Client: Which surface does my minibinder cover? The target is a bacterial FeS cluster biogenesis domain-containing protein.

Target sequence: MNLFEITDEAKNQIEKLLKKNPGKYAVSLAVNGGGCAGFKYEWGFADTKESIAGGDHIEDWQTGRFVVDEVSMMYIAGTKIDFVEETFGSQFEISNPNSKASCGCGESFGV

Starting binder: SRRRRLRKKIVAFARFLREKYPALMPDNAVRYFEAYEKDDENVPFEDARYAFRIAMKHVGGDDEVRAAFDDVMKDLDAQ

Predicted starting complex, target first:
Amino acid sequence: MNLFEITDEAKNQIEKLLKKNPGKYAVSLAVNGGGCAGFKYEWGFADTKESIAGGDHIEDWQTGRFVVDEVSMMYIAGTKIDFVEETFGSQFEISNPNSKASCGCGESFGV
Amino acid sequence: SRRRRLRKKIVAFARFLREKYPALMPDNAVRYFEAYEKDDENVPFEDARYAFRIAMKHVGGDDEVRAAFDDVMKDLDAQ
């Protein structure tokens, strides 16, 4: 299954976030509806394994865990999840090469 | 070819779901499947199988959508 891509840079940052927050089980991504024009990516944490719904998508590479809400998977279809470090700051970046009109912006999280 | 016909079915069903249940098949998902419509070598069968099964968990008792889903999944599961 190839709905989205997550880069090694993004995985490394997820590992850092979980180390800094030892009470959290996984980094989470969900999509929330915004007005008539679009939707919004919302980053957060899953506090426990039990808080993860049975149908949610889990990426577990032993040193890190990343969870996407089952229905939110449709909103990240065709995207690449990256973490970009620049001289003036760092952020997760979600890009969608298949969207011509999307103003898709990574939410500032975990900096 | 059979792959090309199935690709067209995938896109058609995704568009049909978007019309009836846009929260379960949003525009970016339809565009993702449309990007492969004319690419016989990169047909996203597994992605379509996954997406359509998830959507149908939330559709409930819509017989028209269920019939269309059963038709496209018959072909997808044969891959």

Consultant: It covers the target's N-terminus, Met1 to Leu3, a helical stretch from Glu70 to Ile76, and the loop just beyond. The surface mixes nonpolar side chains with accessible backbone groups. Every structure and binding effect here comes from a computer model, not from measurement.

Client: What does the binder mutation A51Y do?

Consultant: Ala51, in the binder's third helix, touches target Met74. With tyrosine, predicted affinity rises sharply, making this candidate the best design so far. The ring reaches target Ala77 as well as Met74, probably filling space that alanine leaves empty, although a few neighboring contacts are lost.

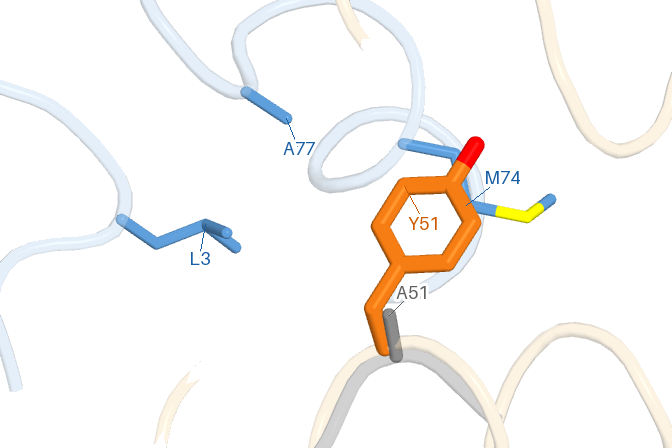
A51Y beside target Leu3, Met74 and Ala77, with the old side chain gray, the new one orange and target residues blue. Only one of the repeated predictions is pictured each time, with dashes for its possible hydrogen bonds; a bond that most other predictions lack is treated as absent in the text.

Client: What about adding L24R, V43F, I54L and A55F together?

Consultant: In the binder's loops, Leu24 grazes target Met74 and Val43 has no lasting contact. In its third helix, Ile54 meets target Glu70 and Met74, while Ala55 only brushes Met74. The candidate is a better predicted binder, and all four mutations carry forward.

Arg24 hydrogen-bonds to target Tyr75, Leu54 adds target Met73, Phe55 rests against Met74, and Phe43 still has no steady partner. Fuller cover of the methionines may outweigh the hydrogen bonds lost by binder Ala23 and Asn28, but no single mutation can take the credit.

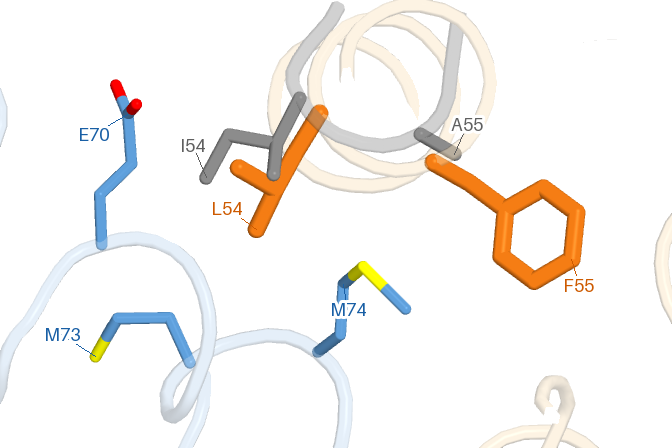
I54L and A55F with target Glu70, Met73 and Met74.

Client: Suppose that new ring gets a hydroxyl, with F55Y?

Consultant: Binder Phe55 lies against target Met74. The tyrosine version underperforms in silico, so phenylalanine stays. Tyr55 still meets Met74, and the contacts don't explain the drop. Perhaps a polar hydroxyl is costly to place in these greasy surroundings.

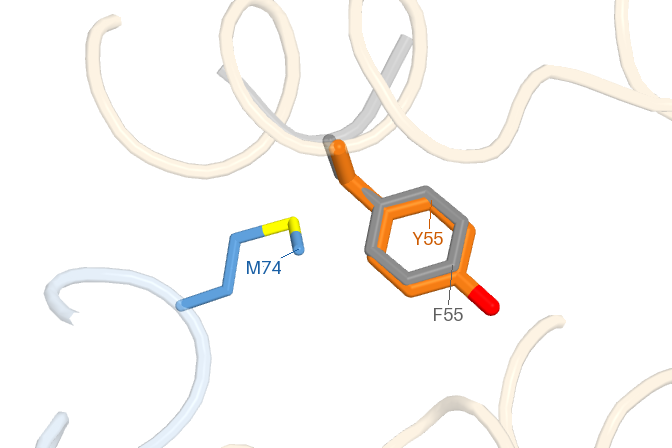
F55Y next to target Met74.

Client: How does K57R compare?

Consultant: Lys57, on the binder's third helix, forms a salt bridge with target Glu70. Predicted affinity is about the same with arginine, and lysine is retained. Arg57 makes that bridge too, suggesting that either positive side chain serves.

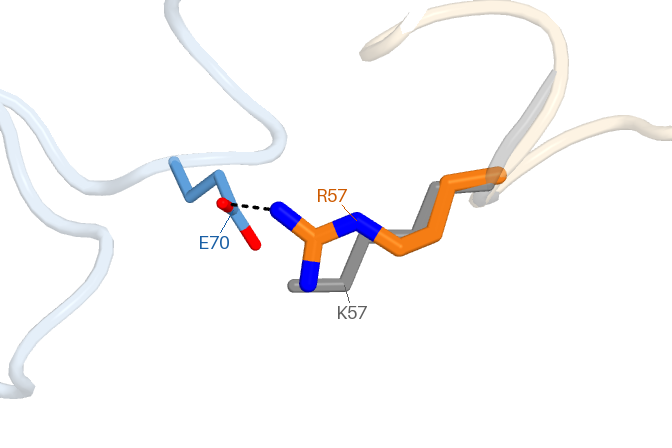
K57R and target Glu70.

Client: And Y50L, on the same helix?

Consultant: Binder Tyr50 spans target Met1, Leu3 and Met73. By the model, this candidate is less likely to bind, and it is set aside. Leucine reaches only Leu3, and binder Tyr32 loses its hold on target Asn2 and Leu3. The larger ring seems to bridge the target's N-terminus and helix in a way leucine cannot.

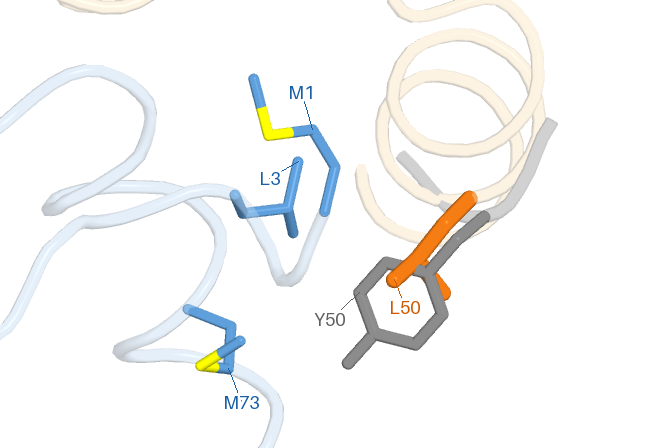
Y50L among target Met1, Leu3 and Met73.

Client: What happens with P26F, N28V, A29V and Y32R?

Consultant: Binder Pro26, in a loop, touches target Tyr75. On the second helix, Asn28 hydrogen-bonds to the backbone of target Tyr75 and Ala77, Ala29 skims Ala77, and Tyr32 bonds to the backbone of target Asn2 while contacting Leu3 and Gly78. Predicted affinity falls steeply, and the set is dropped.

The model finds no reliable placement for this binder, so new contacts are unknown. Valine's side chain cannot replace asparagine's hydrogen bonds, but any of the four mutations could be responsible.

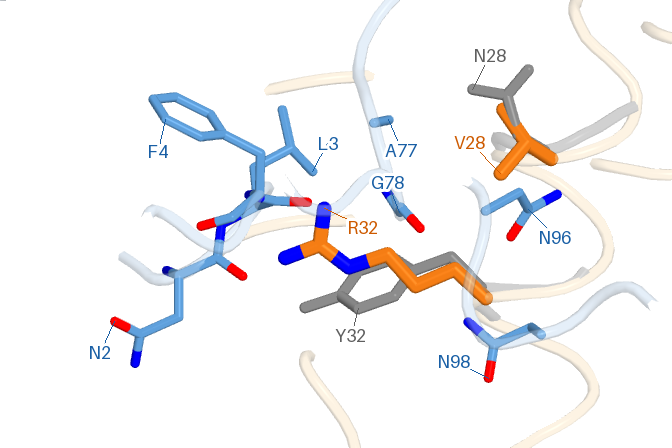
N28V and Y32R laid onto the earlier design's pose, near target Asn2, Leu3, Ala77, Gly78 and Asn96.

Client: What does N28W do alone?

Consultant: Besides its backbone bonds, binder Asn28 touches target Thr79 and Asn96. Tryptophan gives a far poorer predicted binder and is not kept. It retains those neighbors and the bond to target Tyr75, and even reaches target Phe39, but the Ala77 bond disappears, as does binder Ala35's contact with target Asn98. Added bulk apparently cannot make up for a close polar fit against this loop.

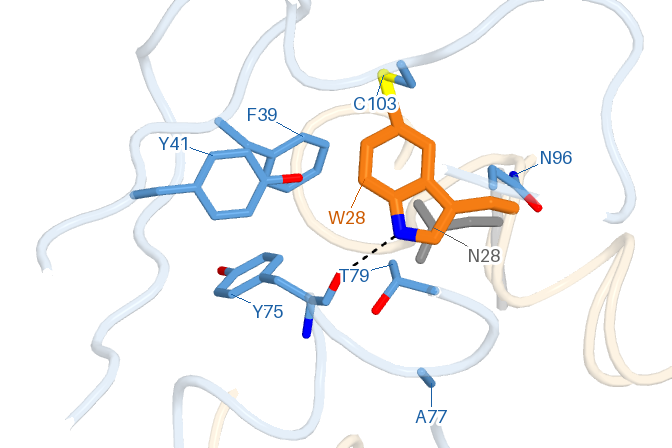
N28W with target Phe39, Tyr75, Ala77, Thr79 and Asn96.

Client: How about R31N, a turn further along?

Consultant: Binder Arg31 leans on target Asn98 and Ser99. Asparagine outperforms it in silico, and this candidate becomes the best design so far. Asn31 hydrogen-bonds to target Asn96 and still touches Asn98, while binder Ala29 gains a backbone-to-backbone bond with target Ala77. The shorter polar side chain may let the second helix settle closer.

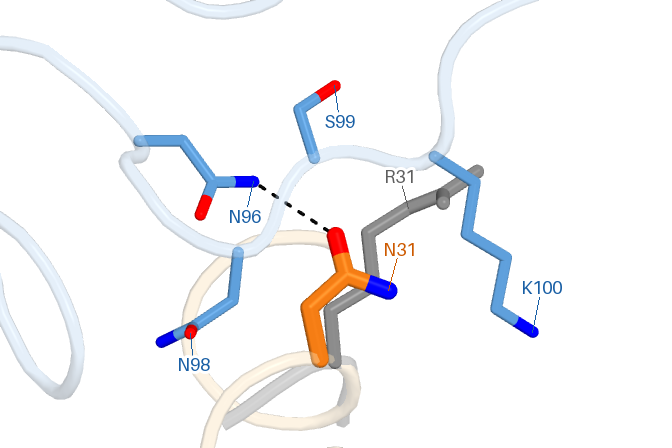
R31N beside target Asn96, Asn98, Ser99 and Lys100.

Client: From there, what does N28T do?

Consultant: Binder Asn28 still bonds to the backbone of target Tyr75 and Ala77. With threonine, the model rates binding about equally likely, and asparagine stays. Thr28 keeps the Ala77 bond, though not the Tyr75 one, and nestles against target Gly78, Thr79 and Asn96. Set beside tryptophan, this suggests that a compact side chain bonding to Ala77 is what counts.

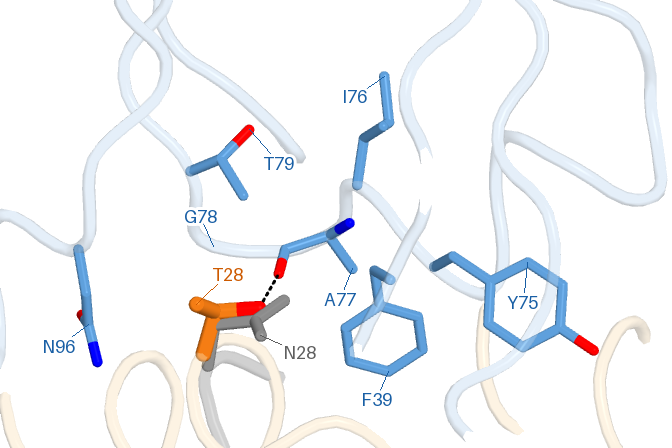
N28T with target Tyr75, Ala77, Gly78, Thr79 and Asn96.

Client: And the combination P26R, A29S, D47R and V59K?

Consultant: Binder Pro26 now touches target Phe39 and Tyr75, and Ala29 has its backbone bond to target Ala77. On the third helix, Asp47 hydrogen-bonds to the backbone of target Asn2 and Leu3, and Val59 contacts target Met74. This candidate is much less likely to bind, by the model, and is discarded.

No dependable complex emerges. Placing positive charges at nonpolar contacts and at a hydrogen-bond acceptor could be to blame, but the effects cannot be separated.

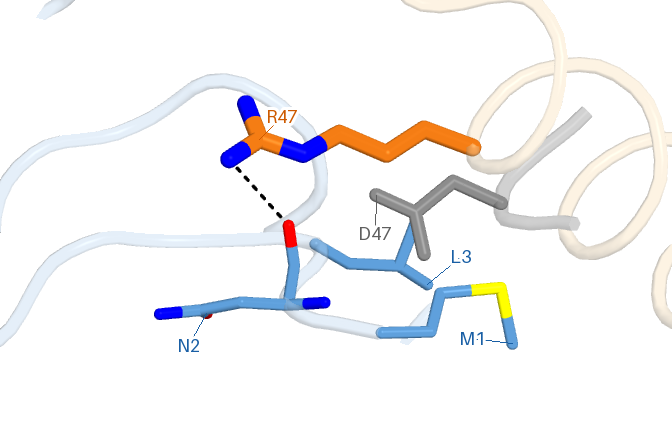
D47R and target Met1, Asn2 and Leu3.

Client: What about A23Y?

Consultant: Ala23, in a binder loop, makes only glancing contact with target Tyr75. Predicted affinity holds roughly level, so alanine remains. Tyrosine reaches target Gly35 and Cys36, but this extra contact seems to contribute little overall.

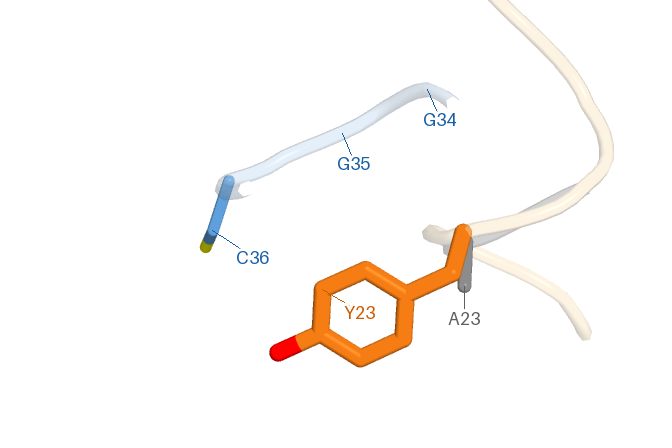
A23Y near target Gly34, Gly35 and Cys36.

Client: How do A23L, Y32A, D47N and K57R fare together?

Consultant: Binder Ala23 brushes target Tyr75, Tyr32 and Asp47 hold the target's N-terminal backbone, and Lys57 pairs with target Glu70. The candidate underperforms badly in silico and goes no further.

Leu23 and Ala32 make only faint contacts, Asn47 shifts its bonds to the backbone of target Met1 and Asn2, and Arg57 keeps the bridge. Binder Asn31 also loses its bond to target Asn96. Since K57R alone is about neutral in an earlier design, a loosened grip on the N-terminus is plausible, though not isolated.

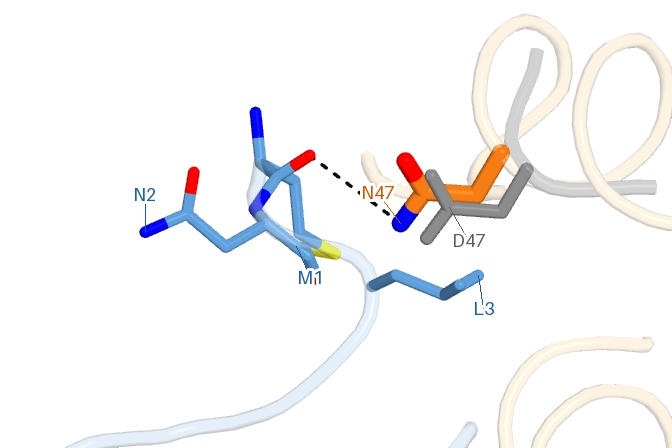
D47N beside target Met1, Asn2 and Leu3.

Client: What about N28M, A29I, A35H and Y50Q?

Consultant: On the binder's second helix, Asn28 and Ala29 bond to the target backbone around Ala77, and Ala35 touches target Asn98. Binder Tyr50 covers target Met1, Leu3 and Met73. The result is a much poorer predicted binder, so none is adopted.

Its position on the target is too uncertain to read contacts from. Crowding along the second helix and removal of the ring are both possible causes.

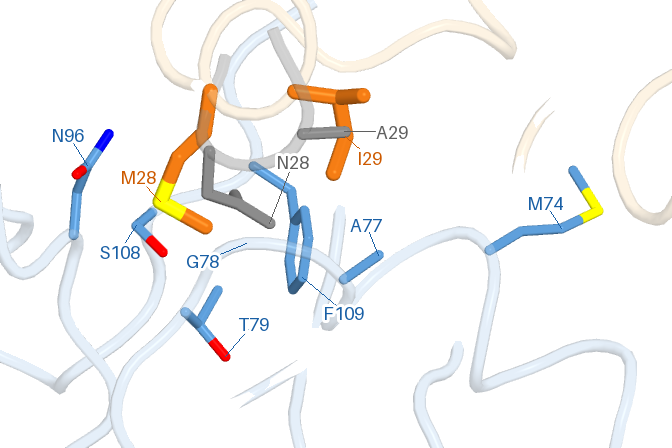
N28M and A29I with target Met74, Ala77, Gly78, Thr79 and Asn96.

Client: What if Y32F takes off just the hydroxyl?

Consultant: Binder Tyr32 bonds to the backbone of target Asn2, with its ring against Leu3 and Gly78. The two versions perform about alike in silico, and tyrosine stays. Phenylalanine loses the bond but preserves both ring contacts, so the packing probably matters more than the hydroxyl.

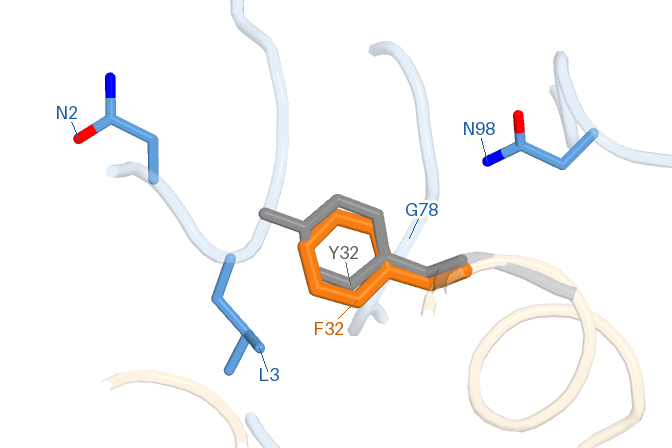
Y32F among target Asn2, Leu3, Gly78 and Asn98.

Client: And P26I?

Consultant: Pro26, just before the binder's second helix, sits against target Phe39 and Tyr75. With isoleucine, predicted affinity drops a long way, so proline is kept. Ile26 has no stable target contact. Binder Arg24 loses its bond to Tyr75, and Asn28 and Ala29 lose theirs to target Ala77, although Asn28 gains one to target Asn96. Proline's rigid ring may shape the loop so that its neighbors line up.

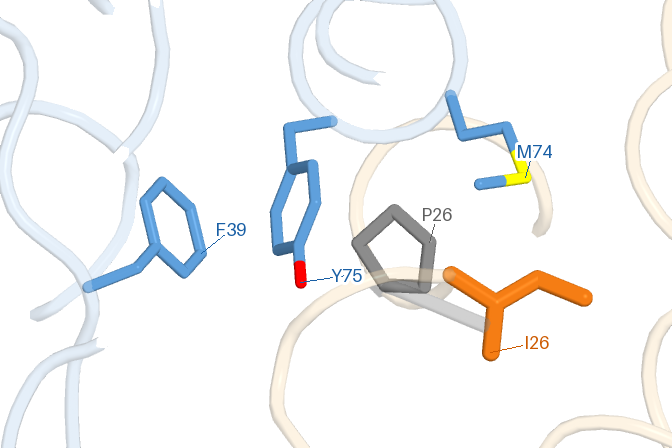
P26I near target Phe39, Met74 and Tyr75.

Client: What does D47L do?

Consultant: Binder Asp47 bonds to the backbone of target Asn2 and Leu3. Leucine makes binding far less likely, by the model, and is rejected. It touches target Leu3 and Ala77, but its side chain cannot hydrogen-bond. Binder Arg24 and Asn28 also lose their bonds to target Tyr75, and Asn28 its bond to Ala77, suggesting that aspartate helps align the wider interface.

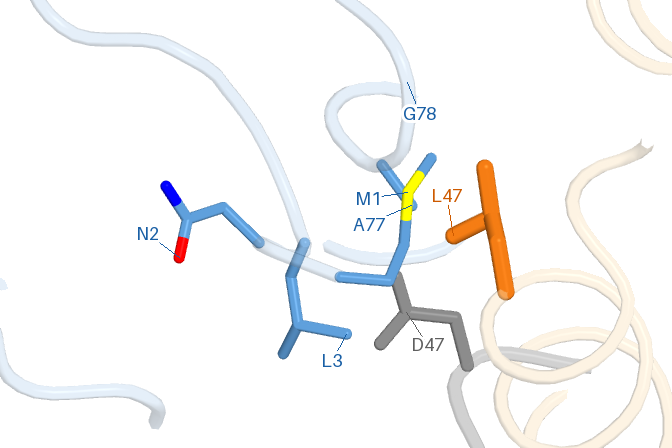
D47L with target Met1, Asn2, Leu3, Ala77 and Gly78.

Client: Which design is best overall?

Consultant: The one carrying L24R, R31N, V43F, A51Y, I54L and A55F. It is a far better predicted binder than the start, with a confidently modelled interface.

Its sequence: SRRRRLRKKIVAFARFLREKYPARMPDNAVNYFEAYEKDDENFPFEDARYYFRLFMKHVGGDDEVRAAFDDVMKDLDAQ

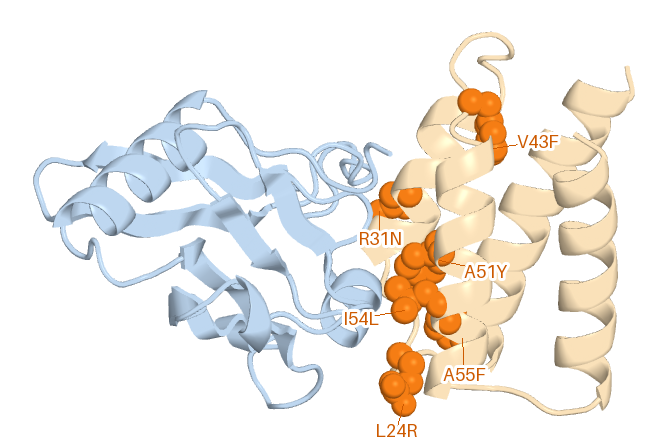
The whole final complex, with the target pale blue, the binder pale orange and side chains that differ from the start as orange spheres.

Client: So what does this target want from a binder?

Consultant: The predictions favor broad hydrophobic cover of target Leu3, Met73 and Met74. On the binder, that means aromatic rings at 50 and 51, supported by Leu54 and Phe55, with tyrosine or phenylalanine at 32. Lysine or arginine at 57 pairs with target Glu70.

Around that patch, they favor short polar side chains on the binder: Asp47 for the target's N-terminal backbone, asparagine or threonine at 28 for the backbone of target Ala77, and Asn31 for target Asn96. Binder Pro26 appears to hold its loop in place.

They argue against tryptophan at binder position 28, isoleucine at 26, leucine at 47 or 50, and a hydroxyl on the ring at 55. Larger side chains seem to pay where there is nonpolar space to fill, provided the backbone hydrogen bonds made by positions 28 and 47 are largely preserved.